Client: How does a binder grip a site that mixes charged side chains, exposed hydrophobic groups and a glycine-rich tail? My target is a MoaD/ThiS family protein from Sphingomonas.

The target sequence is: MKVLFYGRLAEAIAPELEVDARPGCSVAELRTMLAAEHPEAGPVLRSKRVRTCVGHAFVPDDYRLATADTVEFLSPVSGG

My starting minibinder, 94 residues long, is: SLLMREVYDRFFMIEVRDERGRVLRRVPVYAHVEAEVLEVVLGPDGAEYDVKLRVEIQPLAPGISPEELANIKSSVYSRVEGEIVRKVEEYLSQ

Consultant: It has to make up for the water it displaces, by pairing charges, covering nonpolar surface and satisfying backbone groups. This design meets the site with two strands, a loop and a helix. All structures and binding outcomes here are computed, not measured, and may be mistaken.

Client: Binder Ser78, in the helix, hydrogen-bonds to target Arg8. Describe the binding consequence of the S78Y variant.

Consultant: Decline, and the predicted drop is large. The variant has no reliably modelled position on the target, so its contacts are unknown. Possibly the ring is too bulky for a spot that accommodates a small hydroxyl side chain.

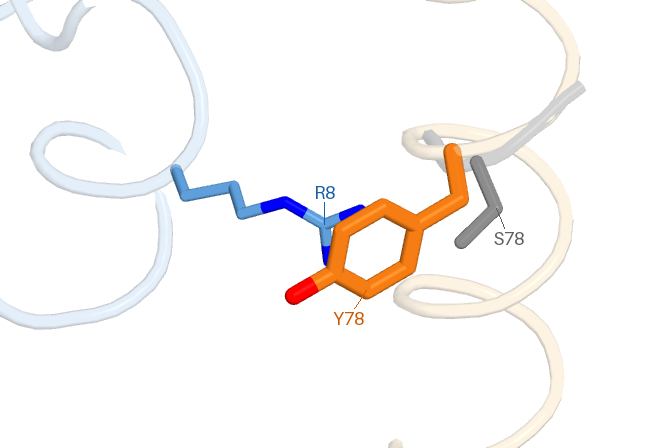
S78Y overlaid on the earlier design's pose near target Arg8, with the old side chain gray, the new one orange and target residues blue. Only one of the repeated predictions is pictured each time, with dashes for its possible hydrogen bonds; the discussion ignores those that don't recur across predictions.

Client: Further along the helix, binder Val85 rests against Gly79 in the target's tail. Characterise the binding outcome of V85M.

Consultant: Severely impaired binding is predicted. Methionine reaches target Val77 and Ser78 as well as Gly79, and binder Asp50 picks up target Leu74, but the salt bridge from binder Glu39 to target Arg51 disappears. The longer side chain may gain its contacts by shifting the rest of the interface.

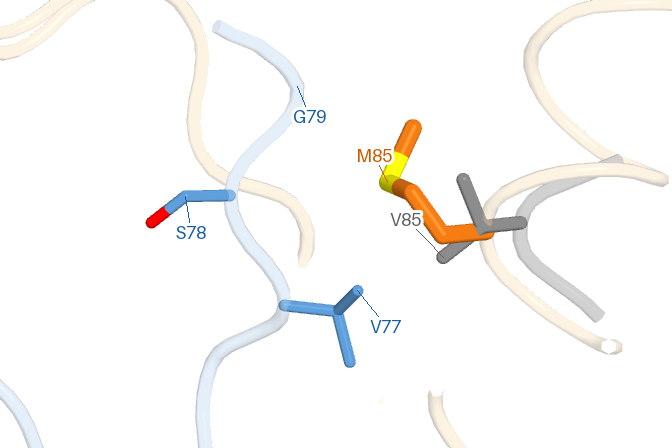
V85M beside target Val77, Ser78 and Gly79.

Client: Binder Glu81, also helical, forms a salt bridge with target Arg8 and touches target Val77. Which direction does affinity move with E81W?

Consultant: Sharply downward, in the prediction. No trustworthy bound arrangement emerges. Tryptophan removes the negative charge facing the arginine and adds considerable bulk, and either could be responsible.

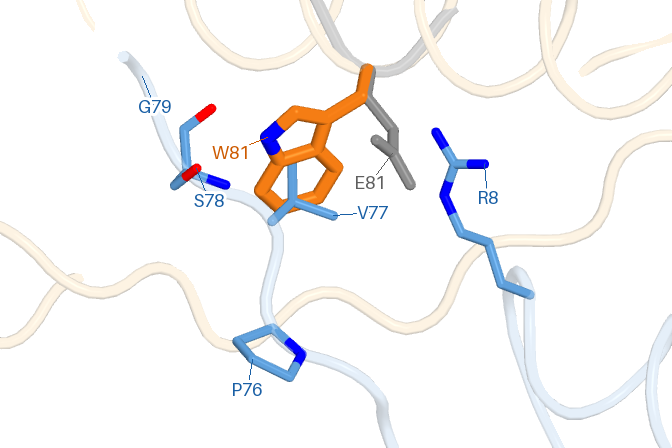
E81W overlaid on the earlier design's pose, with target Arg8, Pro76, Val77, Ser78 and Gly79.

Client: Binder Ala47, in a loop, makes a backbone hydrogen bond with target Gly79. Give me a call on A47N: keep, cut, or indifferent?

Consultant: Keep; predicted binding improves, and this becomes the working design. Asparagine makes the same backbone bond and nothing new, so the contacts do not explain the gain.

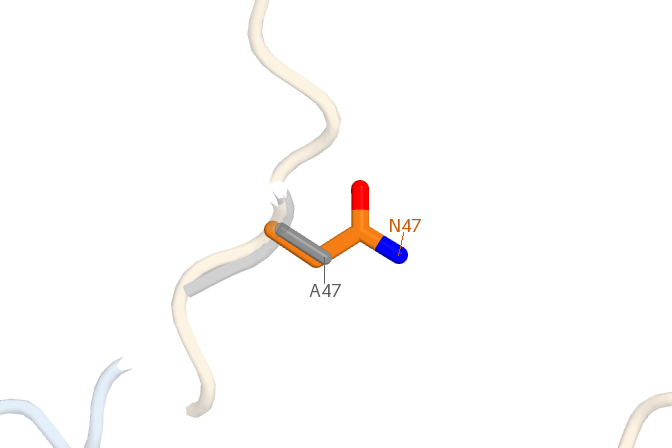
A47N, with no target residue near enough to be drawn.

Client: Back to binder Glu81 and its contacts with target Arg8 and Val77. Should I expect E81Q to leave binding intact, or change it?

Consultant: Expect a change, much for the worse. Again the binder cannot be placed with confidence. Glutamine is nearly the size of glutamate but neutral, so the two substitutions here together suggest that the charge pairing with target Arg8 is what matters.

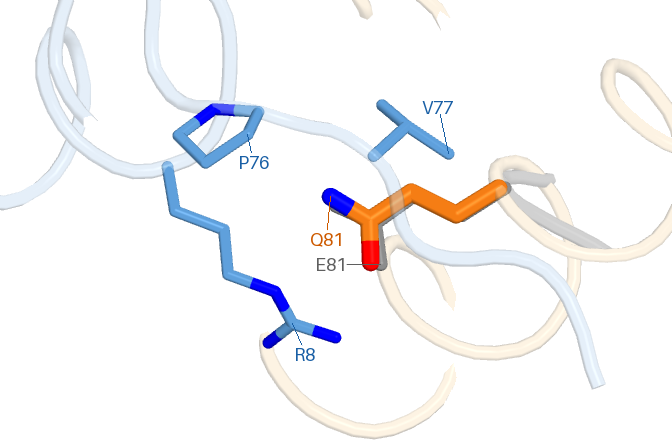
E81Q overlaid on the earlier design's pose, with target Arg8, Pro76 and Val77.

Client: Binder Asp50, in the third strand, forms a salt bridge with target Arg51 and touches target Phe58. Real talk, is D50Y good, bad or neutral news?

Consultant: Good news: predicted binding rises, and D50Y joins A47N in the working design. Tyrosine gives up the salt bridge, but lies against target Arg51, Phe58, Leu74 and Pro76 and hydrogen-bonds to the backbone of target Arg49. Binder Glu48 also gains target Pro76, while binder Val51 loses target Val77. Covering this largely nonpolar patch is probably worth more than the ion pair.

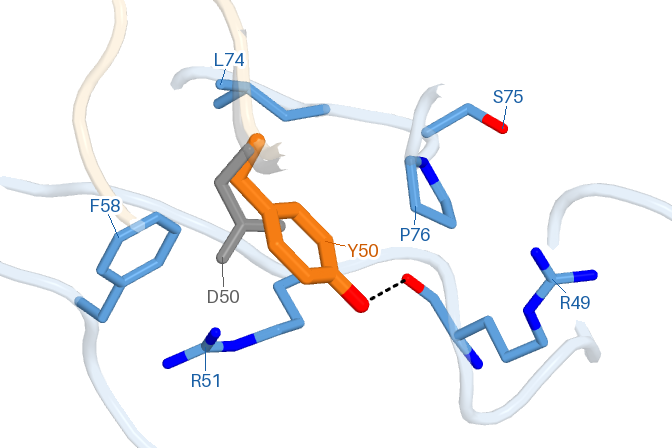
D50Y among target Arg49, Arg51, Phe58, Leu74, Ser75 and Pro76.

Client: Binder Ala70 sits in the helix with no lasting target contact. What is the consequence of A70N?

Consultant: None, to judge by the prediction. Asparagine finds no stable partner on the target either, which probably explains the similar result. The working design retains alanine.

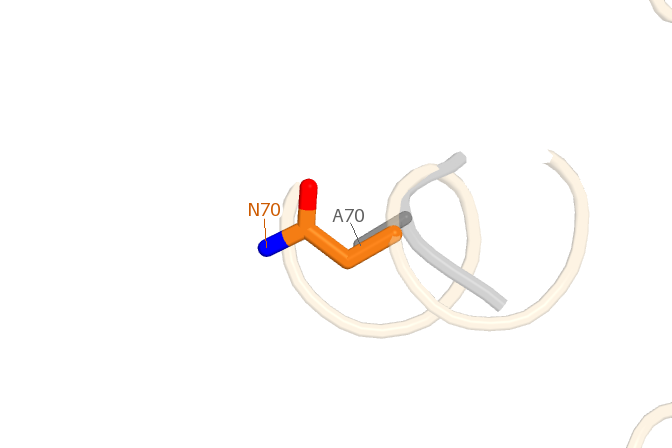
A70N, with no target residue within drawing range.

Client: Binder Leu53, in the third strand, both touches target Gly7 and shares a backbone hydrogen bond with it. How would you characterise L53V?

Consultant: Impaired binding, as modelled. The backbone bond survives, but the packing against the glycine goes, as does the contact between binder Tyr50 and target Leu74. Valine generally suits strands, yet here it seems too short to reach a residue with no side chain to meet it.

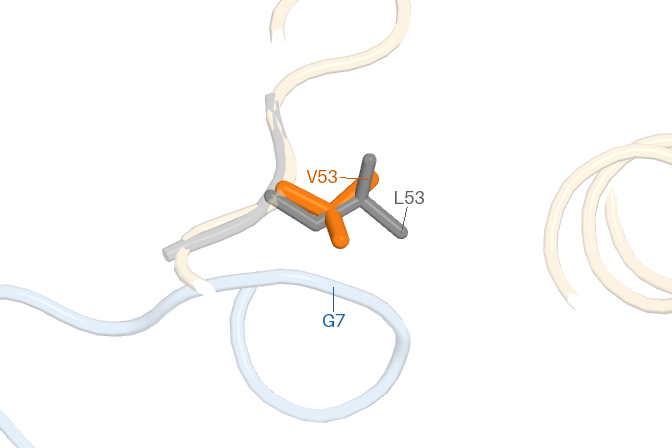
L53V next to target Gly7.

Client: On the same strand, binder Lys52 lies along target Tyr6, Glu72 and Leu74, forming a salt bridge with the glutamate. Which way does affinity go with K52W?

Consultant: Downward, by the prediction. Tryptophan still touches all three and adds target His56, but cannot form the salt bridge. The extra surface apparently fails to repay the lost charge pairing.

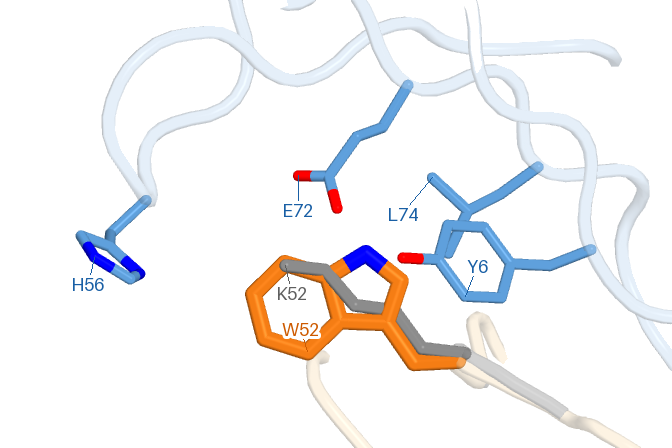
K52W with target Tyr6, His56, Glu72 and Leu74.

Client: Binder Leu38, in the second strand, leans on target Phe58. Is L38D a keep, a cut, or indifferent?

Consultant: Cut; computed binding worsens. Aspartate only grazes the ring, although binder Tyr50 gains a contact with target Ser75. A short, charged group that prefers water is probably a poor cover for phenylalanine.

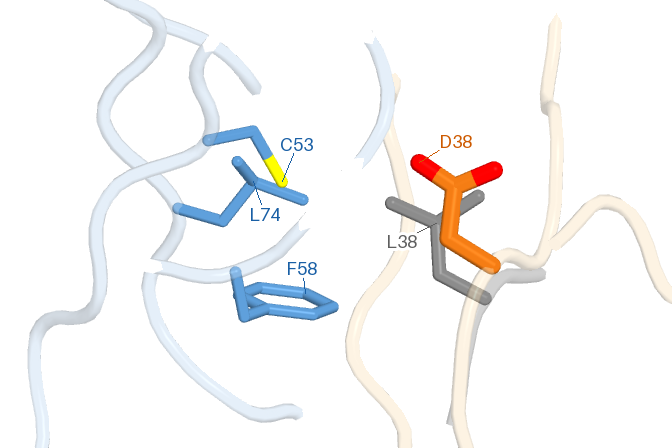
L38D near target Cys53, Phe58 and Leu74.

Client: Binder Tyr50 now contacts target Arg51, Phe58, Leu74 and Pro76, and bonds to the backbone of target Arg49. Does Y50W leave binding intact, or change it?

Consultant: It leaves predicted binding essentially intact. Tryptophan loses the hydrogen bond, keeps the other contacts and adds target Ser75. That suggests aromatic coverage is the main requirement, though the added contact might also be offsetting the lost bond. Tyrosine stays in the working design.

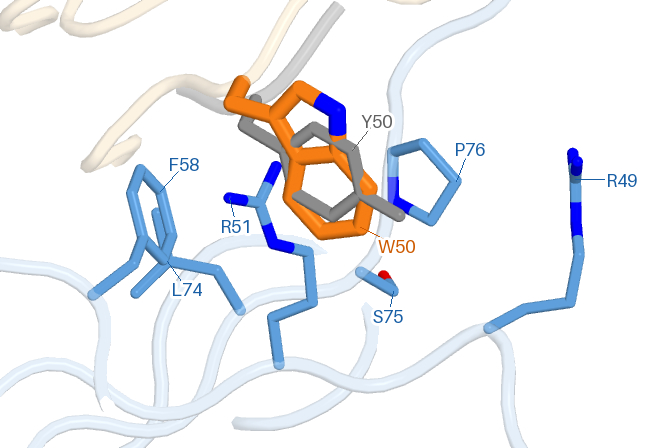
Y50W among target Arg49, Arg51, Phe58, Leu74, Ser75 and Pro76.

Client: Return to binder Lys52, paired with target Glu72 and lying against target Tyr6 and Leu74. What is your a verdict on K52I?

Consultant: Decline, predicted to be steep. Isoleucine touches target Tyr6 and His56 but loses Glu72 and Leu74. Binder Arg54 also loses its hydrogen bonds to the backbone of target Phe5 and Pro15, along with its packing against that proline. Both replacements for the lysine sacrifice the salt bridge; this shorter, branched one may cost more because it also unsettles nearby contacts.

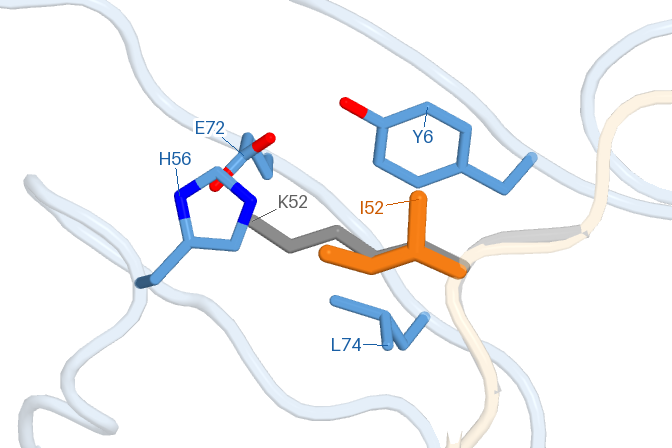
K52I with target Tyr6, His56, Glu72 and Leu74.

Client: In the helix, binder Lys73 rests against target Glu11 and forms a salt bridge with it. Characterise the outcome of K73Y.

Consultant: Greatly impaired binding is expected. Tyrosine holds no consistent contact with the target. Binder Leu53 also loses both its bond and its packing with target Gly7, and binder Arg54 loses its bond to target Phe5. I infer that this charge pair on the helix helps keep the strand seated too.

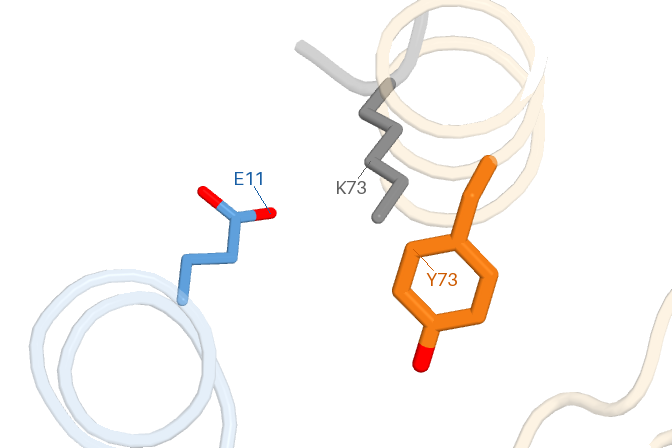
K73Y and target Glu11.

Client: A helical turn away, binder Tyr77 covers target Gly7, Arg8 and Glu11, and hydrogen-bonds to that glutamate. Where does affinity move with Y77D?

Consultant: Far downward, as computed. The ring's contacts vanish, and aspartate puts a negative charge close to target Glu11. Binder Leu53 lets go of target Gly7, and binder Arg54 no longer lies against target Pro15. Repulsion and lost packing probably both contribute.

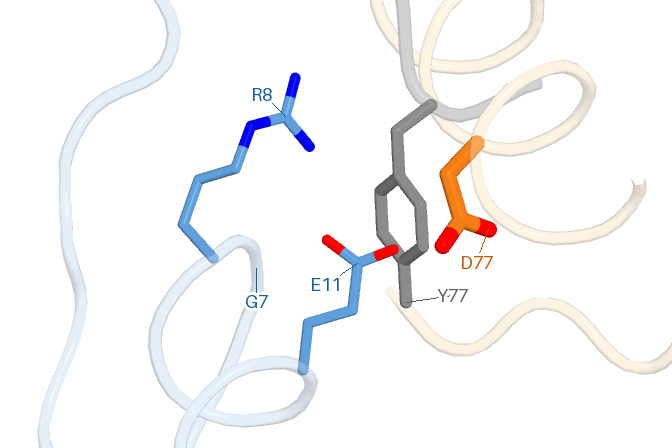
Y77D with target Gly7, Arg8 and Glu11.

Client: Binder Tyr49, in the third strand, shares a backbone hydrogen bond with target Val77 and touches target Val77 and Ser78. Frankly, what sort of news is Y49R?

Consultant: Bad news: predicted binding suffers. The new arginine keeps both interactions with target Val77 but loses target Ser78. Binder Glu48 switches its salt bridge from target Arg49 to Arg51, while binder Glu39 loses its own bridge to Arg51. Binder Val40 replaces Leu38 against target Phe58, and binder Val37 reaches target Val77. An added positive charge may be reorganising the nearby ion pairs into a less favorable arrangement.

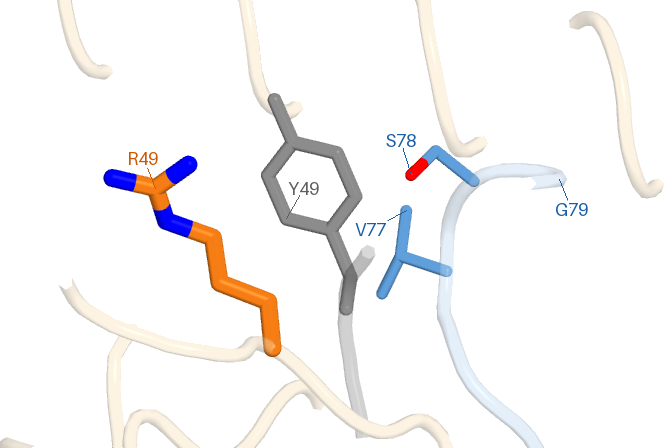
Y49R beside target Val77, Ser78 and Gly79.

Client: Take binder Tyr77 again, over target Gly7, Arg8 and Glu11. Should I expect Y77Q to preserve binding, or change it?

Consultant: Expect it to change for the worse. Glutamine still touches target Gly7 and Arg8 but no longer engages Glu11, and binder Tyr50 loses target Leu74. The penalty is smaller than with aspartate, plausibly because glutamine preserves some packing and brings no repelling charge.

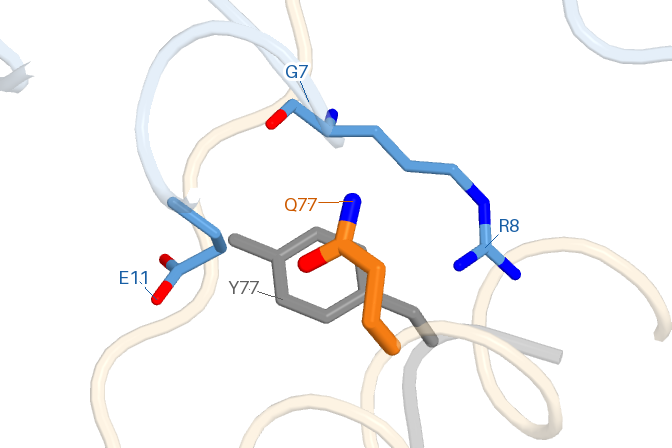
Y77Q with target Gly7, Arg8 and Glu11.

Client: Binder Val51, in the third strand, only brushes target Tyr6 and Leu74 in the working design. Your call on V51A: keep, cut, or indifferent?

Consultant: Indifferent; predicted binding is about flat, so valine stays. Alanine lightly skims those two residues and target Val77, while binder Tyr49 loses its packing against Val77. The side chain at this position seems to contribute little to the interface.

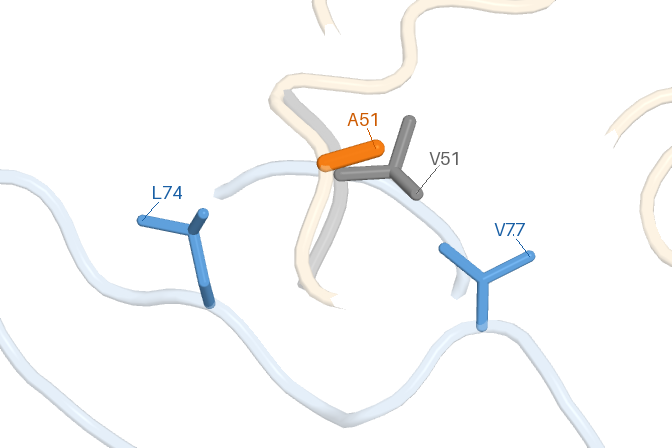
V51A near target Leu74 and Val77.

Client: Which design comes out best overall?

Consultant: The working design carrying A47N and D50Y. It is predicted to bind far better than the start, and its interface is modelled with confidence.

Its sequence is: SLLMREVYDRFFMIEVRDERGRVLRRVPVYAHVEAEVLEVVLGPDGNEYYVKLRVEIQPLAPGISPEELANIKSSVYSRVEGEIVRKVEEYLSQ

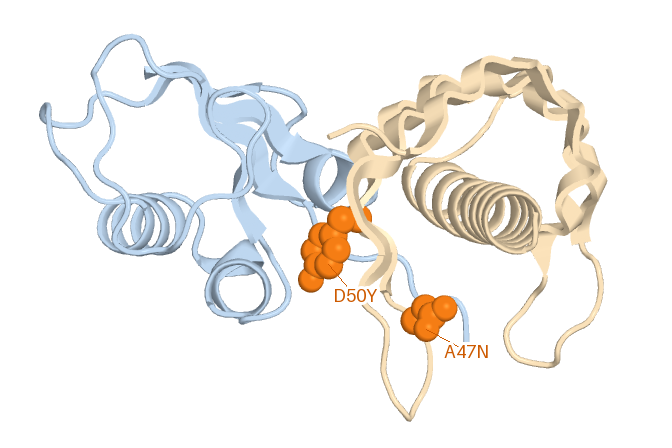
The whole final complex, with the target pale blue, the binder pale orange and the side chains changed by A47N and D50Y as orange spheres.

Client: So what does this target want from a binder?

Consultant: The predictions favor backbone hydrogen bonds from binder positions 47, 49 and 53 to target Gly79, Val77 and Gly7, supported by well-fitted side chains. They prefer an aromatic ring at binder position 50, tyrosine or tryptophan, over the patch around target Phe58 and Leu74. Binder Leu38 and Leu53 supply nonpolar reach, Tyr49 lies along the target's tail, and Tyr77 combines packing with a hydrogen bond to target Glu11. Asparagine is favored over alanine at binder position 47, for reasons that remain unclear.

They also favor keeping complementary charges: binder Lys52 with target Glu72, binder Lys73 with target Glu11, and binder Glu81 with target Arg8. They argue against neutralising those binder residues, adding bulk at binder Ser78 or Val85, placing an acid beside target Phe58 or Glu11, or putting arginine at binder position 49. Binder positions 51 and 70 tolerate the substitutions tried. Touching more of the target is not enough to improve predicted binding, so weigh each new contact against what is lost elsewhere.